A binder for this site has to cover greasy side chains on a helix and a neighbouring strand while also accommodating the serines, charges and exposed backbone around them. The target is a phage baseplate protein from Vibrio, possibly a single domain of it, and the binder is a nanobody.

Target sequence: MIGVDPDTGRMLKGLSLALSQASRALATPLGTKEKDRNYGSQVPDTLGEPASPHGRMILINRIFRTFRNPNNGLQQLKAKKVTALIVGTGYHTSVKVEYKGSEYEVQV

Starting nanobody: QVQLQESGGGLVQAGGSLRLSCAASGNTSIIDLVGWYRQAPGKEREFVAGIFARLTIYADSVKGRFTISRDNAKNTVYLQMNSLKPEDTAVYYCAAISQRLDRSYWGQGTQVTVSS

Predicted complex (target, then binder):
Amino acid sequence: MIGVDPDTGRMLKGLSLALSQASRALATPLGTKEKDRNYGSQVPDTLGEPASPHGRMILINRIFRTFRNPNNGLQQLKAKKVTALIVGTGYHTSVKVEYKGSEYEVQV
Amino acid sequence: QVQLQESGGGLVQAGGSLRLSCAASGNTSIIDLVGWYRQAPGKEREFVAGIFARLTIYADSVKGRFTISRDNAKNTVYLQMNSLKPEDTAVYYCAAISQRLDRSYWGQGTQVTVSS
Repeated sequence: MIGVDPDTGRMLKGLSLALSQASRALATPLGTKEKDRNYGSQVPDTLGEPASPHGRMILINRIFRTFRNPNNGLQQLKAKKVTALIVGTGYHTSVKVEYKGSEYEVQV
Repeated sequence: QVQLQESGGGLVQAGGSLRLSCAASGNTSIIDLVGWYRQAPGKEREFVAGIFARLTIYADSVKGRFTISRDNAKNTVYLQMNSLKPEDTAVYYCAAISQRLDRSYWGQGTQVTVSS
């Protein structure tokens, strides 16, 4: 609902909604949303496989593509840097994003 | 309706640690994001950390020092704050966001004070 808190609440709500949208898009496999098969990402496909150096590079690319996919509605977020570290059979992945001039770290 | 209750604030020396808790009650199935915000005197409220499913998000100023986690069985989100600095002094608020309802819910806040 618009106007929960005049100015400060709108700004905080805008940031939180943008980050929420990014989290949902990253976690939603492409082709699984019934009325929008172009929504989501290929990130879950990569995370479902044991970690490897090749998989790391694919993961980084797929994360960038998620933010660039216009069907995900993430235009207010700019993905600046993706870091993926192999830890055991999985990844520790983070994305530095910019929202309205400020930077945030998203750990996938 | 969702209600949020923060706890765990207090006074701590620089370099110390605190763990904040945010217990959610009510219709929690509608929540997409739970996060922590903070507001120091004379400053705007700023995002600190948030959690969605298995994704965590941190403001650049706290990455590496703060860790957010969730206990789904207790509907509680935790913020572990390590290596605290005086500039971390603020009222910390828990917030929950529902995209479906286009609504945000806020707790009352808990004071964290970090002394030199």

Residues are numbered sequentially along each chain, without an antibody numbering scheme. Every structure and effect here comes from computer prediction, with nothing measured in a laboratory. The starting design is the first lead, and each mutant is built on the current lead and compared with it.

## Mutant 1: T56S and R103T

What happens with T56S in CDR2 and R103T in CDR3?

Prediction: The modelled interaction is about the same, so neither mutation is kept. Serine preserves the backbone hydrogen bond from position 56 to target Q107, which needs no particular side chain. R103 has no steady contact, and threonine only grazes target K13.

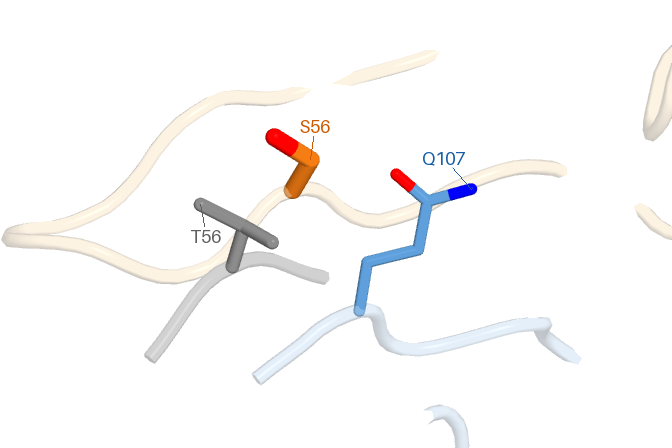
T56S beside target Q107, with the old side chain gray, the new one orange and target residues blue. Dashes in these pictures mark polar contacts in a single prediction; the text goes by what most predictions agree on, which may be fewer bonds.

## Mutant 2: I57V

Does removing one carbon with I57V in CDR2 matter?

Prediction: The modelled interaction gets stronger, and this mutant becomes the current lead. Valine packs against target L19 and V106 just as isoleucine does, while binder D102 loses a backbone hydrogen bond to target K13. The contacts do not explain the gain, though valine may fit more comfortably.

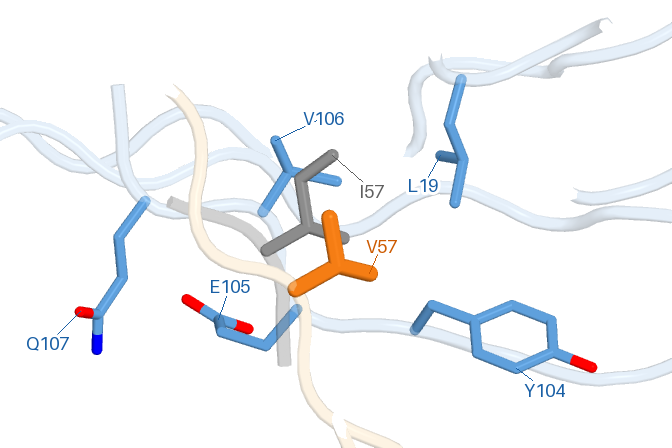
I57V with target L19, Y104 and V106.

## Mutant 3: I97Y and S104E

What do I97Y and S104E do together in CDR3?

Prediction: They strengthen the modelled interaction, and both join the current lead. I97 packs only on target L12, whereas tyrosine also reaches K13 and S16. S104 has no steady partner, but glutamate lies against target R10 and L12 and hydrogen-bonds to the backbone of M11, L12 and K13. A carboxylate suits the free amide groups at the start of a helix, though either mutation could account for the gain.

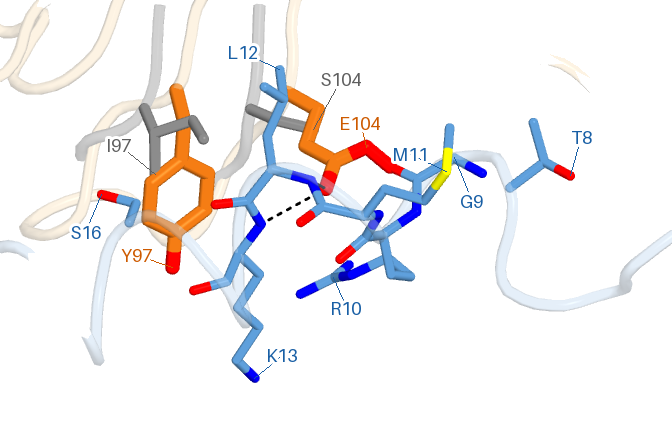
I97Y and S104E with target R10, M11, L12, K13 and S16.

## Mutant 4: Y58L

How does Y58L, which removes a ring from CDR2, fare?

Prediction: Little changes in the modelled interaction, and the current lead stays. Leucine gives up the tyrosine's packing on target Q107 but keeps the backbone hydrogen bond to target E105. Binder Y37 and W106 also lose contact with target L12, at no evident cost.

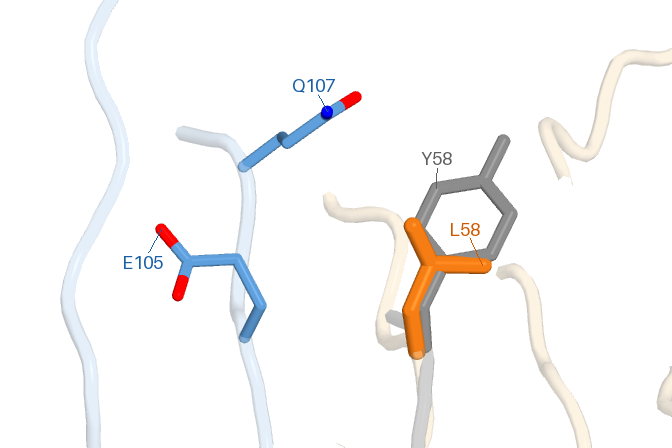
Y58L with target E105 and Q107.

## Mutant 5: R54K

What follows from R54K, a swap of positive side chains in CDR2?

Prediction: The modelled interaction holds steady, and lysine is not adopted. Both residues merely brush target Q107, so the shape of the charged group probably matters little in this pose.

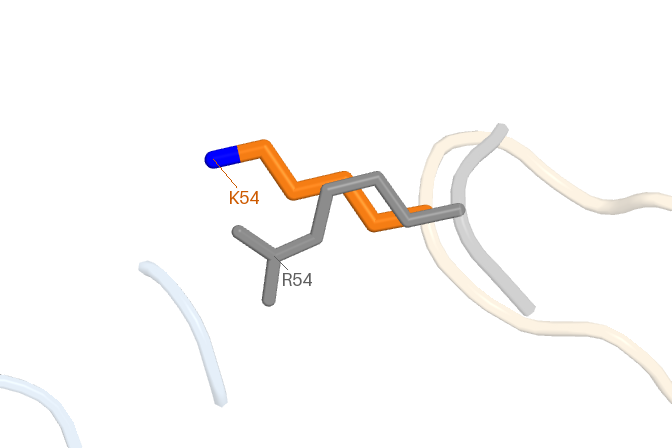
R54K, with no target residue near enough to draw.

## Mutant 6: F52W and Y97W

How does the interface respond to two tryptophans, F52W in CDR2 and Y97W in CDR3?

Prediction: The modelled interaction gets weaker, and both are dropped. Position 52 trades packing on target S23 for packing and a hydrogen bond at S16. Position 97 trades target L12 for L17, and binder Q99 loses L17. The larger rings may crowd the helix, but their effects cannot be separated.

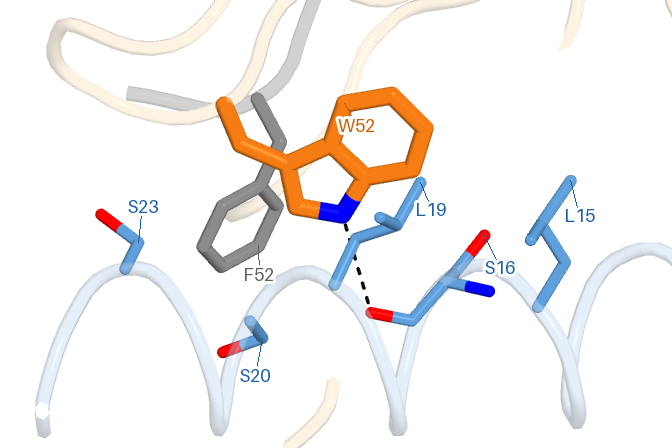
F52W with target S16, L19, S20 and S23.

## Mutant 7: A53L

What does a larger hydrophobic side chain do in A53L, in CDR2?

Prediction: It leaves the modelled interaction much as it is, and is not kept. Like alanine, leucine only skims target S23, so the added carbons find little to cover. Binder L55 also loses its packing on target V108.

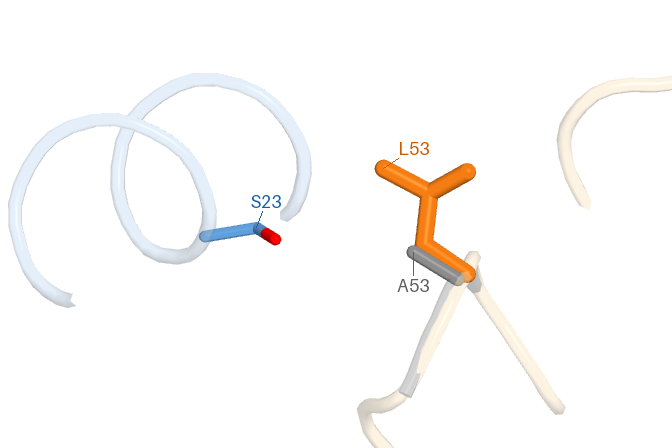
A53L beside target S23.

## Mutant 8: L55H and Q99M

What comes of pairing L55H in CDR2 with Q99M in CDR3?

Prediction: The modelled interaction gets far weaker, with no reliable pose, and the current lead stands. L55 normally packs on target S23, V106 and V108, while Q99 hydrogen-bonds to target S16 and S20. Histidine makes a largely greasy contact polar, and methionine cannot replace the amide's bonds. Either could be responsible.

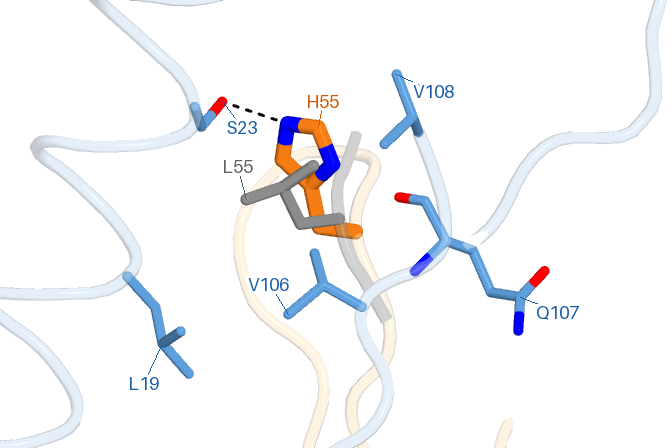
L55H with target S23, V106 and V108.

## Mutant 9: V57A

What happens when V57A shortens this side chain further?

Prediction: A weaker modelled interaction results, so valine stays. Valine packs on target L19, Y104 and V106, whereas alanine makes only glancing contacts. It probably leaves the hydrophobic space between helix and strand underfilled.

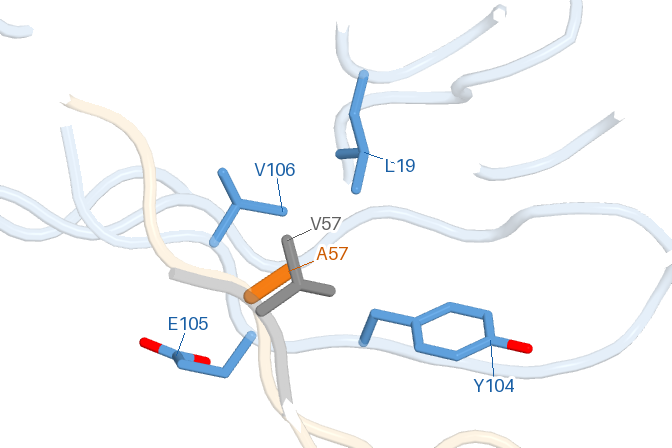
V57A with target L19, Y104 and V106.

## Mutant 10: L55Y

How does an aromatic ring compare with leucine in L55Y?

Prediction: The modelled interaction weakens sharply, and the mutant is set aside. No dependable pose emerges to replace leucine's packing on target S23, V106 and V108. A rigid ring with a hydroxyl tip may be too long or too polar for that spot.

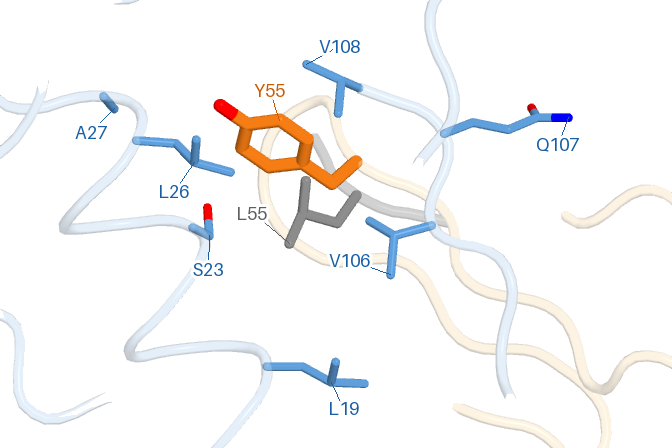
L55Y with target L19, S23, V106 and V108.

## Mutant 11: Y58R

What is the effect of the positive charge brought by Y58R?

Prediction: The modelled interaction barely moves, and tyrosine stays. Arginine loses the packing on target Q107, keeps the backbone bond and adds a salt bridge to target E105. Binder K63 loses its own bridge to that glutamate, so one ion pair may simply replace another.

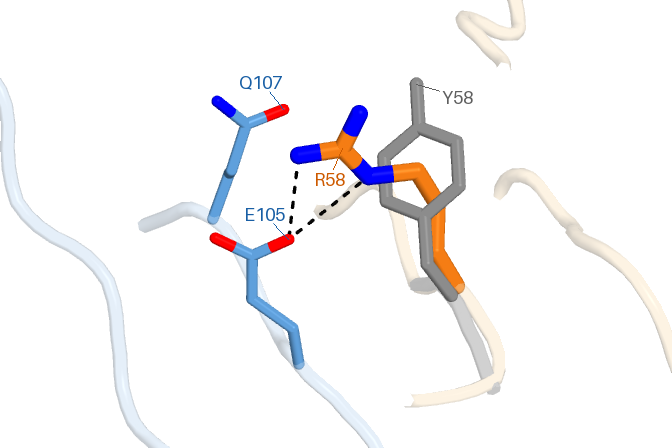
Y58R with target E105 and Q107.

## Mutant 12: L55D

And what about a negative charge, with L55D?

Prediction: The modelled interaction is much weaker, no convincing pose forms, and leucine is retained. Aspartate would have to shed water to take leucine's place against target V106 and V108, whose side chains offer a charge nothing in return.

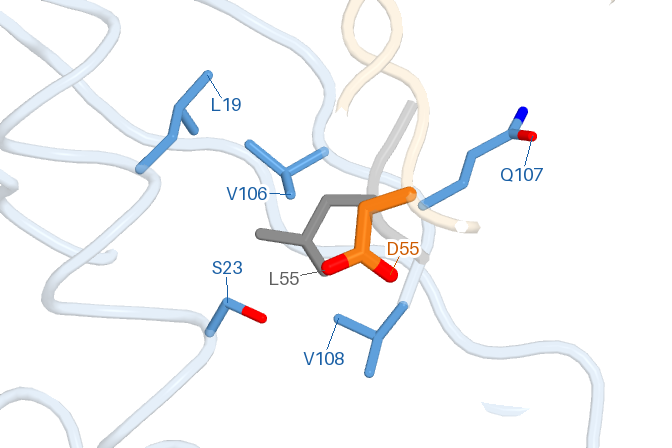
L55D laid onto the current lead's pose, with target S23, V106 and V108.

## Mutant 13: A96I

Does extra bulk from A96I in CDR3 make a difference?

Prediction: The modelled interaction is essentially unchanged, and alanine stays. Both residues hardly reach target L12. A few contacts rearrange elsewhere, with binder F52 moving from target S20 to S16, but isoleucine gains no real packing.

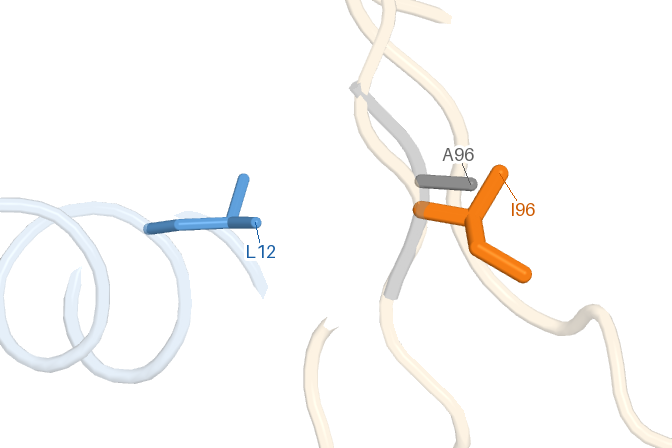
A96I beside target L12.

## Mutant 14: V57H

How does the site respond to an imidazole in V57H?

Prediction: The modelled interaction falls away steeply, leaving no trustworthy pose, and the mutation is discarded. Histidine is larger and more polar than valine, and either property could conflict with the space among target L19, Y104 and V106.

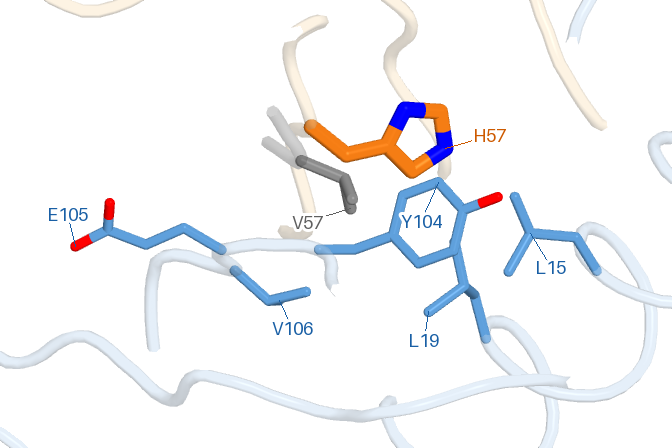
V57H with target L19, Y104 and V106.

## Mutant 15: Y58P

What does Y58P do to this stretch of CDR2?

Prediction: It makes the modelled interaction far weaker, with no settled pose, and is not kept. Tyrosine, leucine and arginine all allow the backbone hydrogen bond to target E105. Proline lacks an amide hydrogen and constrains the chain, so it probably disrupts that strand pairing.

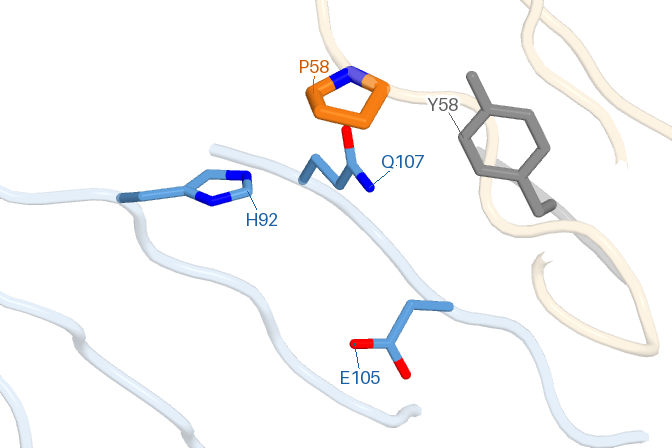
Y58P laid onto the current lead's pose, with target E105 and Q107.

## Mutant 16: Y58N and D102E

Where do Y58N in CDR2 and D102E in CDR3 leave the interface?

Prediction: The modelled interaction stays roughly level, and neither is carried forward. Asparagine loses the packing on target Q107 but keeps the backbone bond to E105. D102 forms salt bridges with target R10 and K13, and the longer glutamate retains only the one to K13.

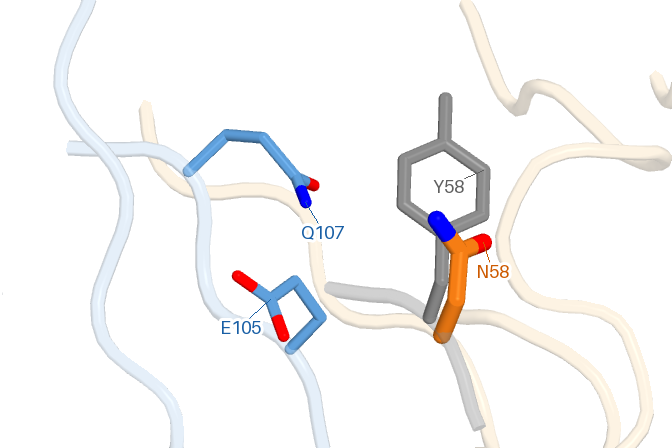
Y58N with target E105 and Q107.

## Mutant 17: V57Y

What happens when V57Y puts a phenol between helix and strand?

Prediction: The modelled interaction gets much weaker, and the current lead is unchanged. Valine's packing on target L19, Y104 and V106 gives way to no reliable pose. Taken with the alanine, isoleucine and histidine results, this suggests a hydrophobic space with a narrow size tolerance.

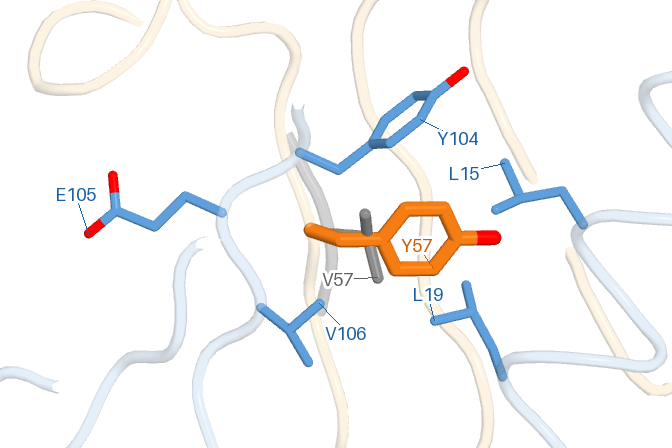
V57Y with target L19, Y104 and V106.

## Mutant 18: F52T

What follows when F52T replaces a ring with a small polar side chain?

Prediction: The modelled interaction gets far stronger, making this the current lead. Phenylalanine lies across target L19, S20 and S23, whereas threonine packs on S23 and hydrogen-bonds to it. The pose shifts: binder D32 gains a salt bridge to target R24, binder L33 packs on target L19, and binder Y37 hydrogen-bonds to target S16. Although V57 loses target Y104, the smaller residue seems to let the nanobody settle more favorably on the helix.

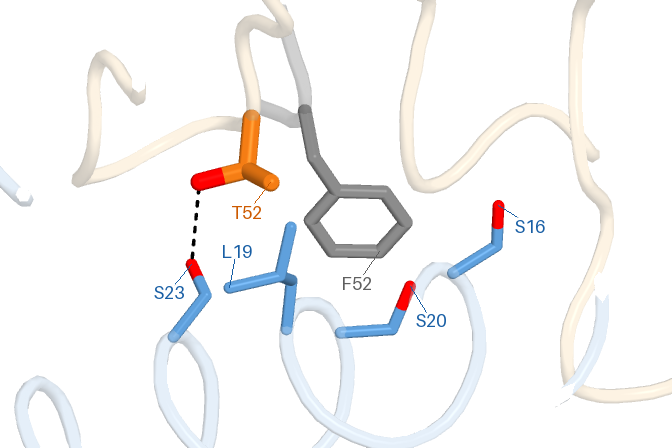
F52T with target S16, L19, S20 and S23.

## Mutant 19: T52I

How does T52I, also branched but without a hydroxyl, compare?

Prediction: The modelled interaction becomes far weaker, so threonine stays. Isoleucine packs on target S16, L19 and S20 but loses the bond to S23, and the three contacts just gained by binder D32, L33 and Y37 disappear. Threonine's hydroxyl, its smaller size or both appear to support the shifted pose.

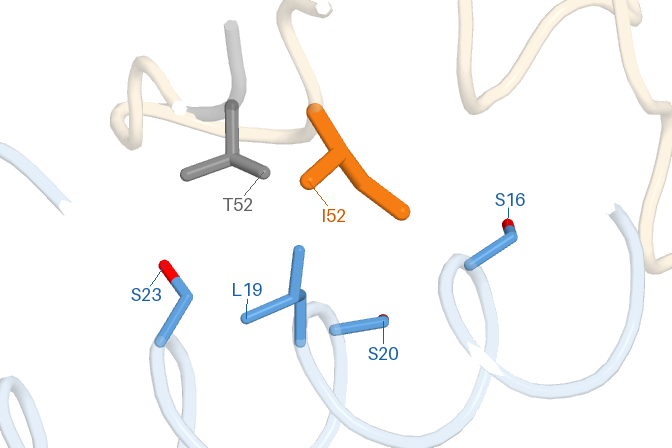
T52I with target S16, L19, S20 and S23.

## What the target asks of a binder

The best design overall is mutant 18, carrying F52T, I57V, I97Y and S104E. Its interface is confidently modelled, and its predicted interaction is far stronger than that of the starting nanobody.

Final nanobody: QVQLQESGGGLVQAGGSLRLSCAASGNTSIIDLVGWYRQAPGKEREFVAGITARLTVYADSVKGRFTISRDNAKNTVYLQMNSLKPEDTAVYYCAAYSQRLDREYWGQGTQVTVSS

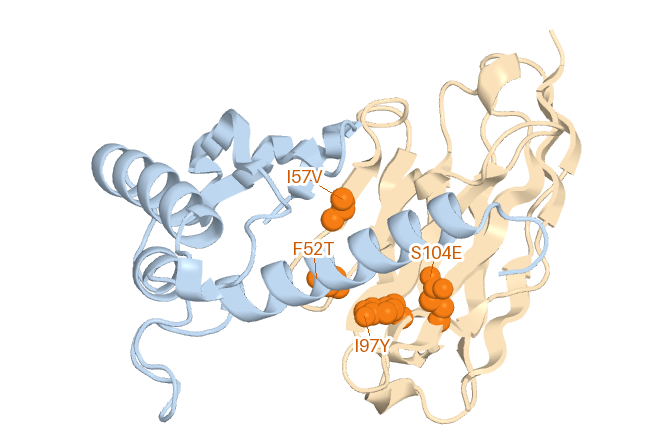
The final complex, with the target pale blue, the binder pale orange and side chains that differ from the start as orange spheres.

The predictions favor a CDR2 that fits closely between helix and strand. That means small, polar threonine at 52 facing target S23, leucine at 55 against target V106 and V108, and valine at 57 against target L19 and V106. Binder positions 56, 58 and 60 pair through their backbones with target Q107, E105 and E103, and 58 accepts quite varied side chains.

In CDR3, tyrosine at 97 and glutamate at 104 are favored as a pair, both touching target K13 in the final pose, with an acidic residue at 102 bridging to that lysine. Binder D32, L33 and Y37 add contacts along the helix, though none is tested by mutation.

The predictions argue against phenylalanine or isoleucine at 52, tyrosine or aspartate at 55, alanine or rings at 57, and proline at 58. Extra bulk at 53 or 96, which scarcely reach the target when tested, brings no predicted gain.